A protein surface made largely of loops and rich in tyrosine poses a mixed chemical problem. Each tyrosine offers both an aromatic ring to be covered and a hydroxyl group that needs water or a hydrogen-bond partner, while the loops may expose backbone groups with similar polar needs. The site considered here is such a surface, on natural killer cells antigen CD94-like isoform X2 from Protopterus annectens. All structures and effects on binding described below come from a predictive model, with no laboratory measurement behind them.

Target sequence: MEVADYSKNLIVCPNQWLIYNQRCYFISEEKRTRDQSWQYCKSQGAALLTINDKKELDVITALLDKNSYYWIGLSCSMESTLIWDDKTPLQTNLFYKYCYTEYCFAFGLYSEYKHSCYQSERWICEKASTQIQI

Starting binder: LPPSGEVLAKYMKKAYKLAERLYSSGEITDRYQLVSKVAFYTLDELEEDGEKVSPEVIKFVFKNLDKFIKELFSQ

A model of the two together, with the target as the first chain:
């Protein structure tokens, strides 16, 4: 019985999306270029993943296929520094601050730089969950 | 002040030797991963020694390592 007038909110994500810490995550099985991956997330009301802290990083990494790479919301600025698409400050204890604009960051078990963002890789979207008071 | 070309050349000589050692060991098989790893080490060394690491220095280190390591992988 739901007695959630004050104490319960149902956290809802779309089918095939994962729930963690009141956010929804989509981990693709198919591969696309970075731009195509970005467009997919946007079409779903989401964005490419931003990792906010070590705990989130560990949870997401545990869900990944160890032989795959993933486009996320991390790119190299014109100043050769790694930045989040949503301008969240970079966590330098998690990610190295320098990068090369000719390469494209691909998230994974070891993460690596690909020679271009036009390579097809899997991707991860995130968005806020919907809360339904029950 | 940014490091002179002569100063940068000394760091790059060490970087090339590190790249050769890592390549020869077989530990890193991806060219771009090797470039990035050696570049990160070199940029850290510059900062630790008090050199200014400007966008121009970063791009210089990466570009020259990319060129050098491309030759290693083409052999």
């Amino acid at each position: 019985m739901e007695v959630a007038d004050y104490s319960k909110n149902l956290i809802v994500c779309p089918n095939q999306w994962l729930i963690y810490n009141q956010r929804c995550y989509f981990i693709s099985e198919e591969k696309r270029t970075r731009d195509q991956s970005w467009q997919y997330c946007k079409s779903q009301g989401a964005a490419l993943l931003t990792i906010n802290d070590k705990k989130e990083l560990d949870v997401i990494t545990a869900l990944l296929d160890k032989n795959s790479y993933y486009w996320i919301g991390l790119s190299c600025s014109m100043e050769s520094t790694l930045i989040w698409d949503d301008k969240t400050p970079l966590q330098t204890n998690l990610f190295y601050k320098y990068c090369y604009t000719e390469y494209c960051f691909a998230f994974g078990l070891y993460s690596e730089y690909k020679h271009s963002c036009y390579q097809s890789e899997r991707w991860i979207c995130e968005k806020a969950s919907t809360q339904i008071q029950i | 002040l940014p490091p002179s070309g002569e100063v940068l050349a000394k760091y790059m000589k060490k970087a090339y030797k590190l790249a050769e050692r890592l390549y020869s060991s077989g530990e890193i098989t991806d060219r771009y991963q090797l470039v990035s790893k050696v570049a990160f080490y070199t940029l850290d060394e510059l900062e630790e020694d008090g050199e200014k690491v400007s966008p121009e220095v970063i791009k210089f280190v990466f570009k020259n390592l990319d060129k050098f390591i491309k030759e290693l992988f083409s052999q």

The model cannot confidently place this 75-residue minibinder on the target. Each candidate mutates the best design so far and is compared with it.

## Candidate 1: positions 37 and 40

Lys37Arg and Phe40Asn, both in the binder's second helix, give a better predicted binder and are carried forward. A defined complex now appears. Arg37 hydrogen-bonds to target Tyr96, while Asn40 rests against target Tyr96 and Tyr98 and hydrogen-bonds to the Tyr98 backbone. These directional contacts plausibly fix the helix against the loop, although neither mutation can be credited alone.

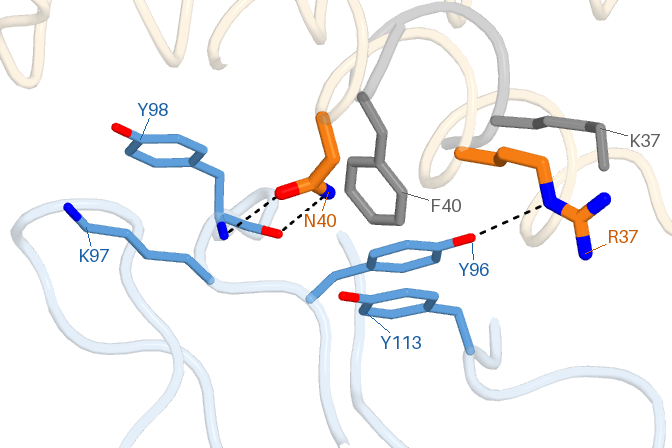
Lys37Arg and Phe40Asn near target Tyr96 and Tyr98, with old side chains gray, new ones orange and target residues blue. Throughout, dashed lines are the polar contacts of just the one model drawn; the description keeps to bonds found in a majority of the models.

## Candidate 2: positions 62 and 66

With Phe62Asp and Asp66Asn in the third helix, the candidate scores far below the best design so far. Phe62 normally covers target Tyr98, Cys99 and Tyr100, and Asp66 meets target Tyr100 and Tyr103, hydrogen-bonding to the latter. The variant has no reliable placement. Exchanging a ring for a carboxylate is the likelier cause, though the amide at 66 may contribute.

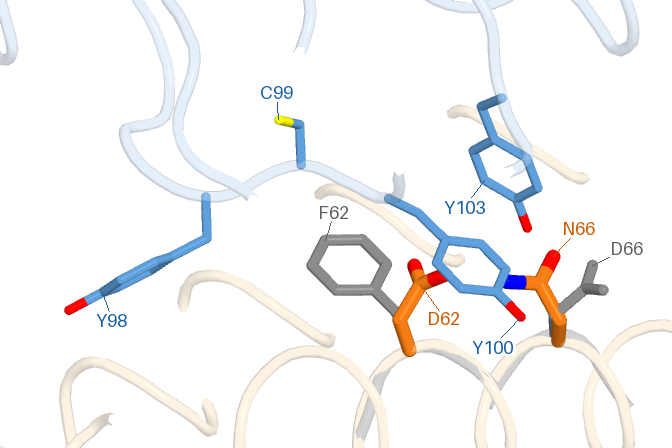
Phe62Asp and Asp66Asn, overlaid on the earlier pose, beside target Tyr98, Cys99, Tyr100 and Tyr103.

## Candidate 3: position 37

Arg37Tyr is disfavored by the calculation. Arginine's hydrogen bond to target Tyr96 gives way to an uncertain binding mode. This single mutation suggests that a rigid phenol cannot replace the long, flexible reach of arginine and its guanidinium group.

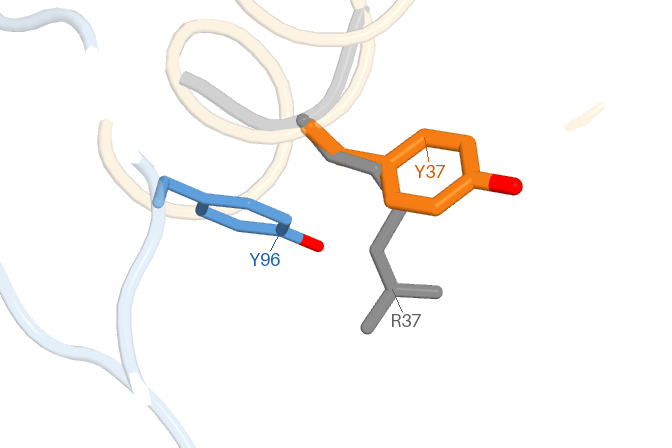
Arg37Tyr, overlaid on the earlier pose, beside target Tyr96.

## Candidate 4: positions 37 and 62

Combining Arg37Glu with Phe62Glu yields a much poorer predicted binder, again without a settled pose. One mutation removes the donor to target Tyr96, and the other puts a charge where a ring covered target Tyr98 to Tyr100. Either could account for the loss.

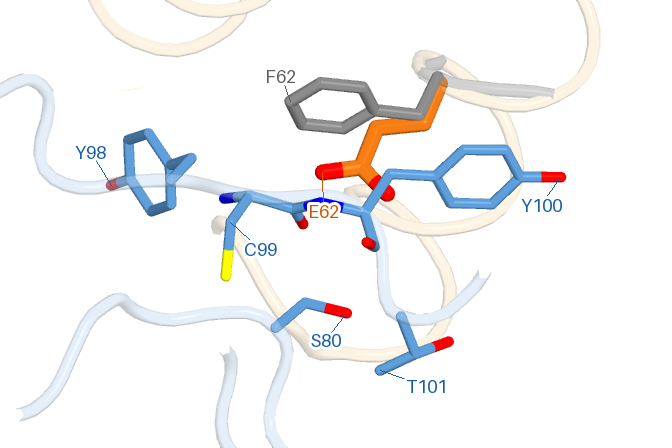
Phe62Glu, overlaid on the earlier pose, near target Tyr98, Cys99 and Tyr100.

## Candidate 5: position 47

Glu47Trp, in the second helix, scores below the best design so far. The glutamate hydrogen-bonds to target Tyr98, whereas tryptophan leaves the complex ill defined. A bulky indole may fit this spot less well than an acidic side chain.

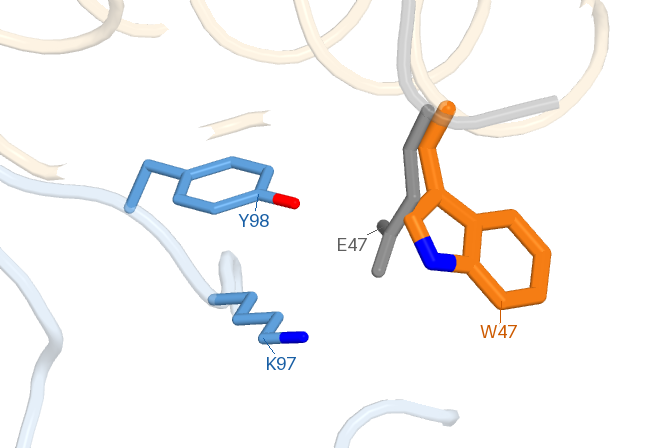
Glu47Trp beside target Lys97 and Tyr98.

## Candidate 6: positions 47 and 56

The calculation favors Glu47Asp with Glu56Lys, and both are retained. The shorter Asp47 only grazes target Tyr98, so the glutamate's hydrogen bond appears dispensable. Position 56, in the third helix, makes no lasting target contact as either residue. The contacts do not explain the gain.

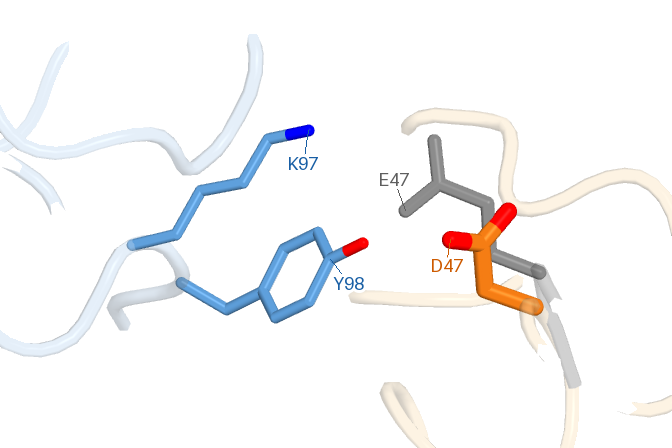
Glu47Asp beside target Lys97 and Tyr98.

## Candidate 7: positions 32 and 40

Tyr32His and Asn40Tyr, both in the second helix, are strongly disfavored. Tyr32 lies against target Tyr103 and His115, and Asn40 supplies the bond to the target's Tyr98 backbone, but the variant cannot be placed with confidence. A large ring at 40 may crowd the loop, though the smaller ring at 32 could also matter.

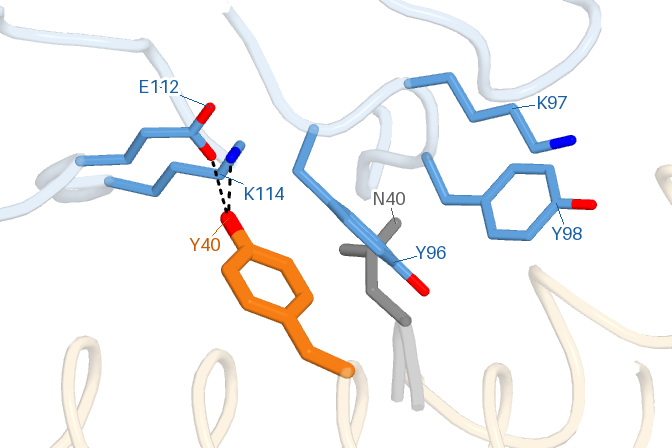
Asn40Tyr near target Tyr96, Lys97 and Tyr98.

## Candidate 8: positions 37 and 40

Arg37Lys and Asn40Phe restore the starting residues and score far below the best design so far. The defined pose disappears, along with the hydrogen bonds to target Tyr96 and the Tyr98 backbone. Positive charge at 37 is apparently not enough when phenylalanine, whose ring lacks a polar group, occupies 40.

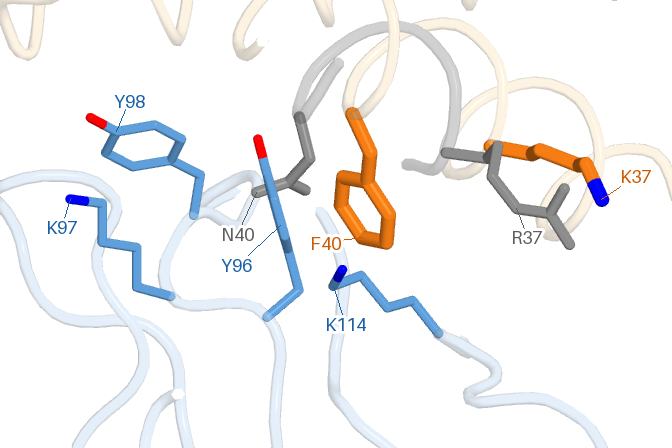
Arg37Lys and Asn40Phe near target Tyr96, Lys97 and Tyr98.

## Candidate 9: positions 63 and 66

A far poorer predicted binder results from Lys63Ala and Asp66Arg in the third helix. Position 63 only brushes target Tyr100, before and after. Arg66 still lies against Tyr100 but loses aspartate's packing and hydrogen bond with target Tyr103, and binder Val35 also parts from that tyrosine. The pattern points to position 66, without isolating it.

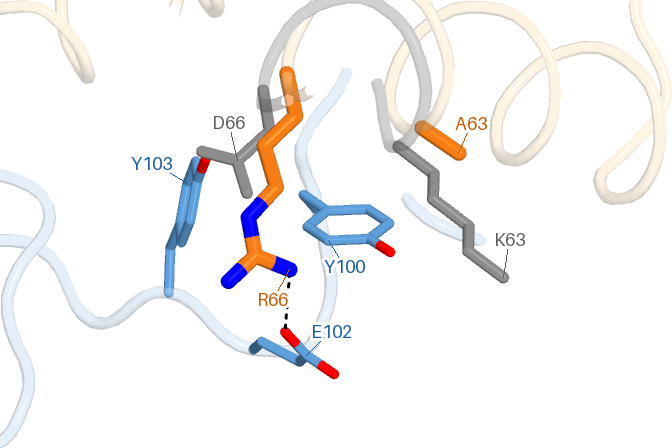
Lys63Ala and Asp66Arg near target Tyr100, Glu102 and Tyr103.

## Candidate 10: position 36

Ser36Asn, in the second helix, scores above the best design so far and is kept. Serine sits against target Tyr113, whereas asparagine makes only glancing contact with target Tyr96, Tyr98 and Glu112. Binder Asp30, in a loop, now reaches Tyr113, and binder Tyr32 leaves target His115. The benefit may come from a small reseating of the helix more than from the amide's own contacts.

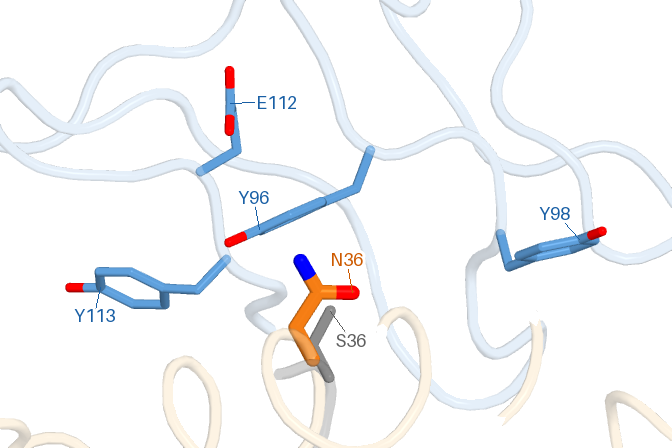
Ser36Asn among target Tyr96, Tyr98, Glu112 and Tyr113.

## Candidate 11: positions 43 and 44

Leu43Met and Asp44Val, neighbors in the second helix, make a poorer predicted binder. Methionine keeps leucine's contact with target Tyr98, but valine loses aspartate's marginal one, and binder Asp30 separates from target Tyr113. Methionine's flexibility or valine's low helix propensity might be responsible.

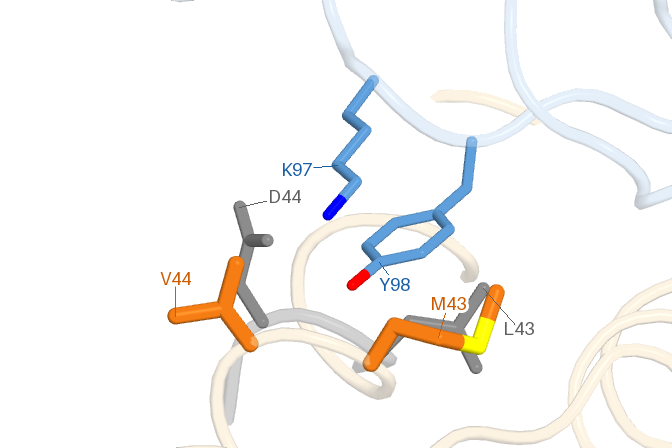
Leu43Met and Asp44Val beside target Lys97 and Tyr98.

## Candidate 12: position 33

Gln33Asn, in the second helix, scores about level with the best design so far and is not adopted. The shorter amide keeps target Ser111 but no longer reaches target Tyr113, which binder Asp30 and Tyr32 also release. Close contact with Tyr113 therefore seems to count for little here.

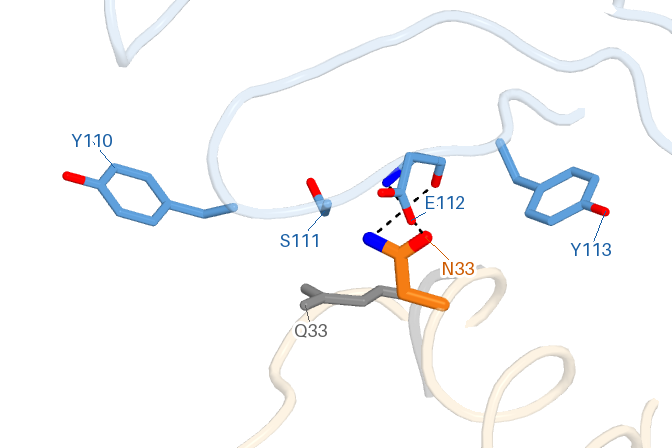
Gln33Asn near target Ser111, Glu112 and Tyr113.

## Candidate 13: positions 43 and 63

The calculation heavily disfavors Leu43Asp with Lys63Gln, and no dependable pose remains. Leu43 lies against target Tyr98, while Lys63 scarcely reaches target Tyr100. The cost of stripping water from a carboxylate beside Tyr98 is a plausible cause, although a role for the lysine cannot be excluded.

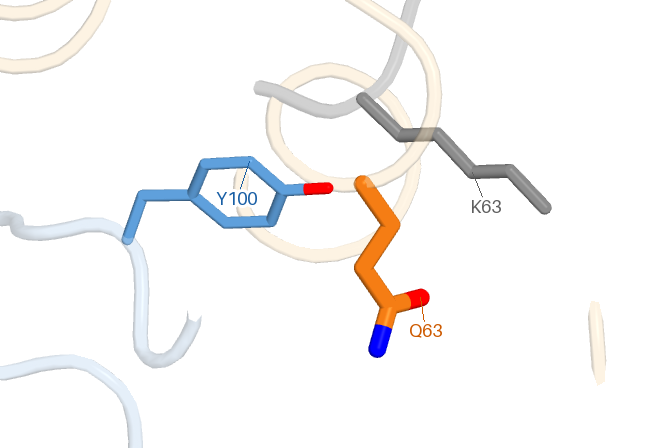
Lys63Gln, overlaid on the earlier pose, beside target Tyr100.

## Candidate 14: positions 35 and 59

Val35Ile in the second helix and Lys59Tyr in the third score below the best design so far. Lys59 merely skims target Met78, Ser80, Tyr100 and Thr101, whereas Tyr59 settles against target Tyr100 and Glu102 and hydrogen-bonds to the glutamate. Binder Asn36 also gains contact with target Tyr113. However, Ile35 meets target Tyr103 more loosely than valine, and binder Asp66 stops packing against it. That loosening may outweigh the gains.

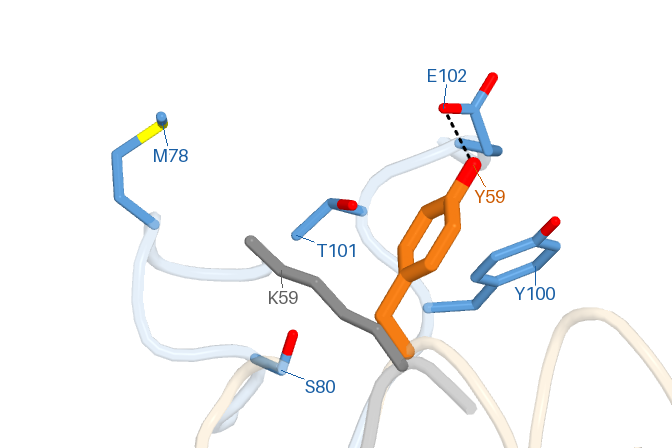
Lys59Tyr near target Met78, Ser80, Tyr100, Thr101 and Glu102.

## Candidate 15: positions 32 and 44

Together, Tyr32Leu and Asp44Tyr are disfavored. Leucine preserves tyrosine's contacts with target Tyr103, Tyr113 and Lys114. Unlike the peripheral aspartate, Tyr44 lies against target Lys97 and Tyr98 and hydrogen-bonds to the Lys97 backbone. Yet binder Val35 loses target Tyr103 and binder Asp66 loses target Tyr100, suggesting that the new contacts do not repay a shift elsewhere.

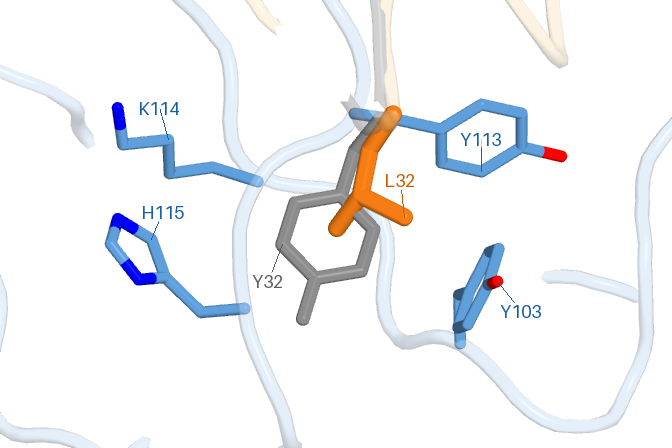
Tyr32Leu among target Tyr103, Tyr113, Lys114 and His115.

## Candidate 16: positions 43 and 55

Leu43Lys with Pro55Ala gives a much poorer predicted binder, whose placement is uncertain. Leucine's nonpolar contact with target Tyr98 is exchanged for a charged side chain, and the third helix loses the proline that rests on target Glu79. The resemblance to Leu43Asp suggests that charge is unwelcome at 43, though both mutations have partners.

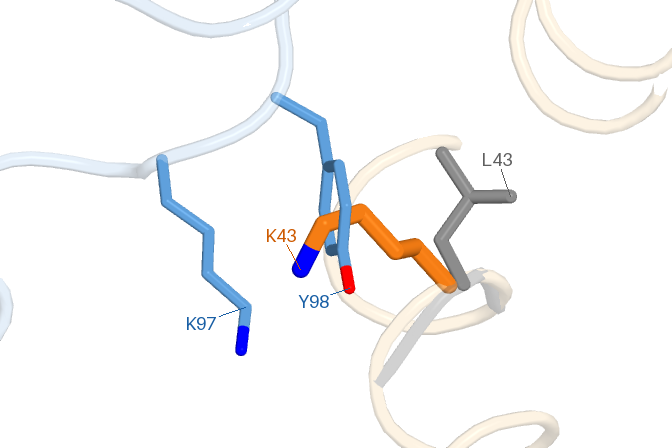
Leu43Lys, overlaid on the earlier pose, beside target Lys97 and Tyr98.

## What the target asks of a binder

The best design overall is candidate 10, carrying Ser36Asn, Lys37Arg, Phe40Asn, Glu47Asp and Glu56Lys. It scores far above the starting design and has a confidently modelled interface.

Final binder: LPPSGEVLAKYMKKAYKLAERLYSSGEITDRYQLVNRVANYTLDELDEDGEKVSPKVIKFVFKNLDKFIKELFSQ

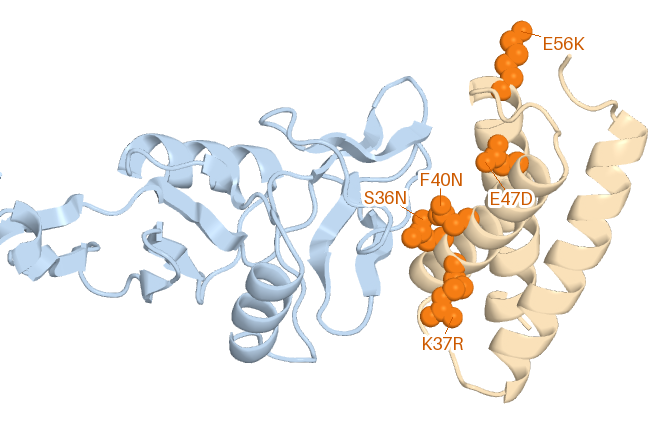
The final complex, with the target pale blue, the binder pale orange and side chains that differ from the start as orange spheres.

The predictions favor a binder that grips the target's loop from Tyr96 to Tyr103 with both polar and nonpolar groups. On the binder, this means arginine at 37 to hydrogen-bond with target Tyr96 and a compact amide at 40 to reach the Tyr98 backbone. Binder Leu43, Val53, Ile58 and Phe62 surround target Tyr98 with nonpolar surface, while Tyr32, Val35 and the hydrogen-bonding Asp66 hold target Tyr103. Asparagine is preferred to serine at 36, and position 33 accepts either amide.

The predictions argue against charge at 43 or 62, aromatic rings at 37, 40 or 47, and replacement of Asp66, although only the rings at 37 and 47 are tested alone. They also discourage adding peripheral contacts at the expense of the packing around target Tyr100 and Tyr103.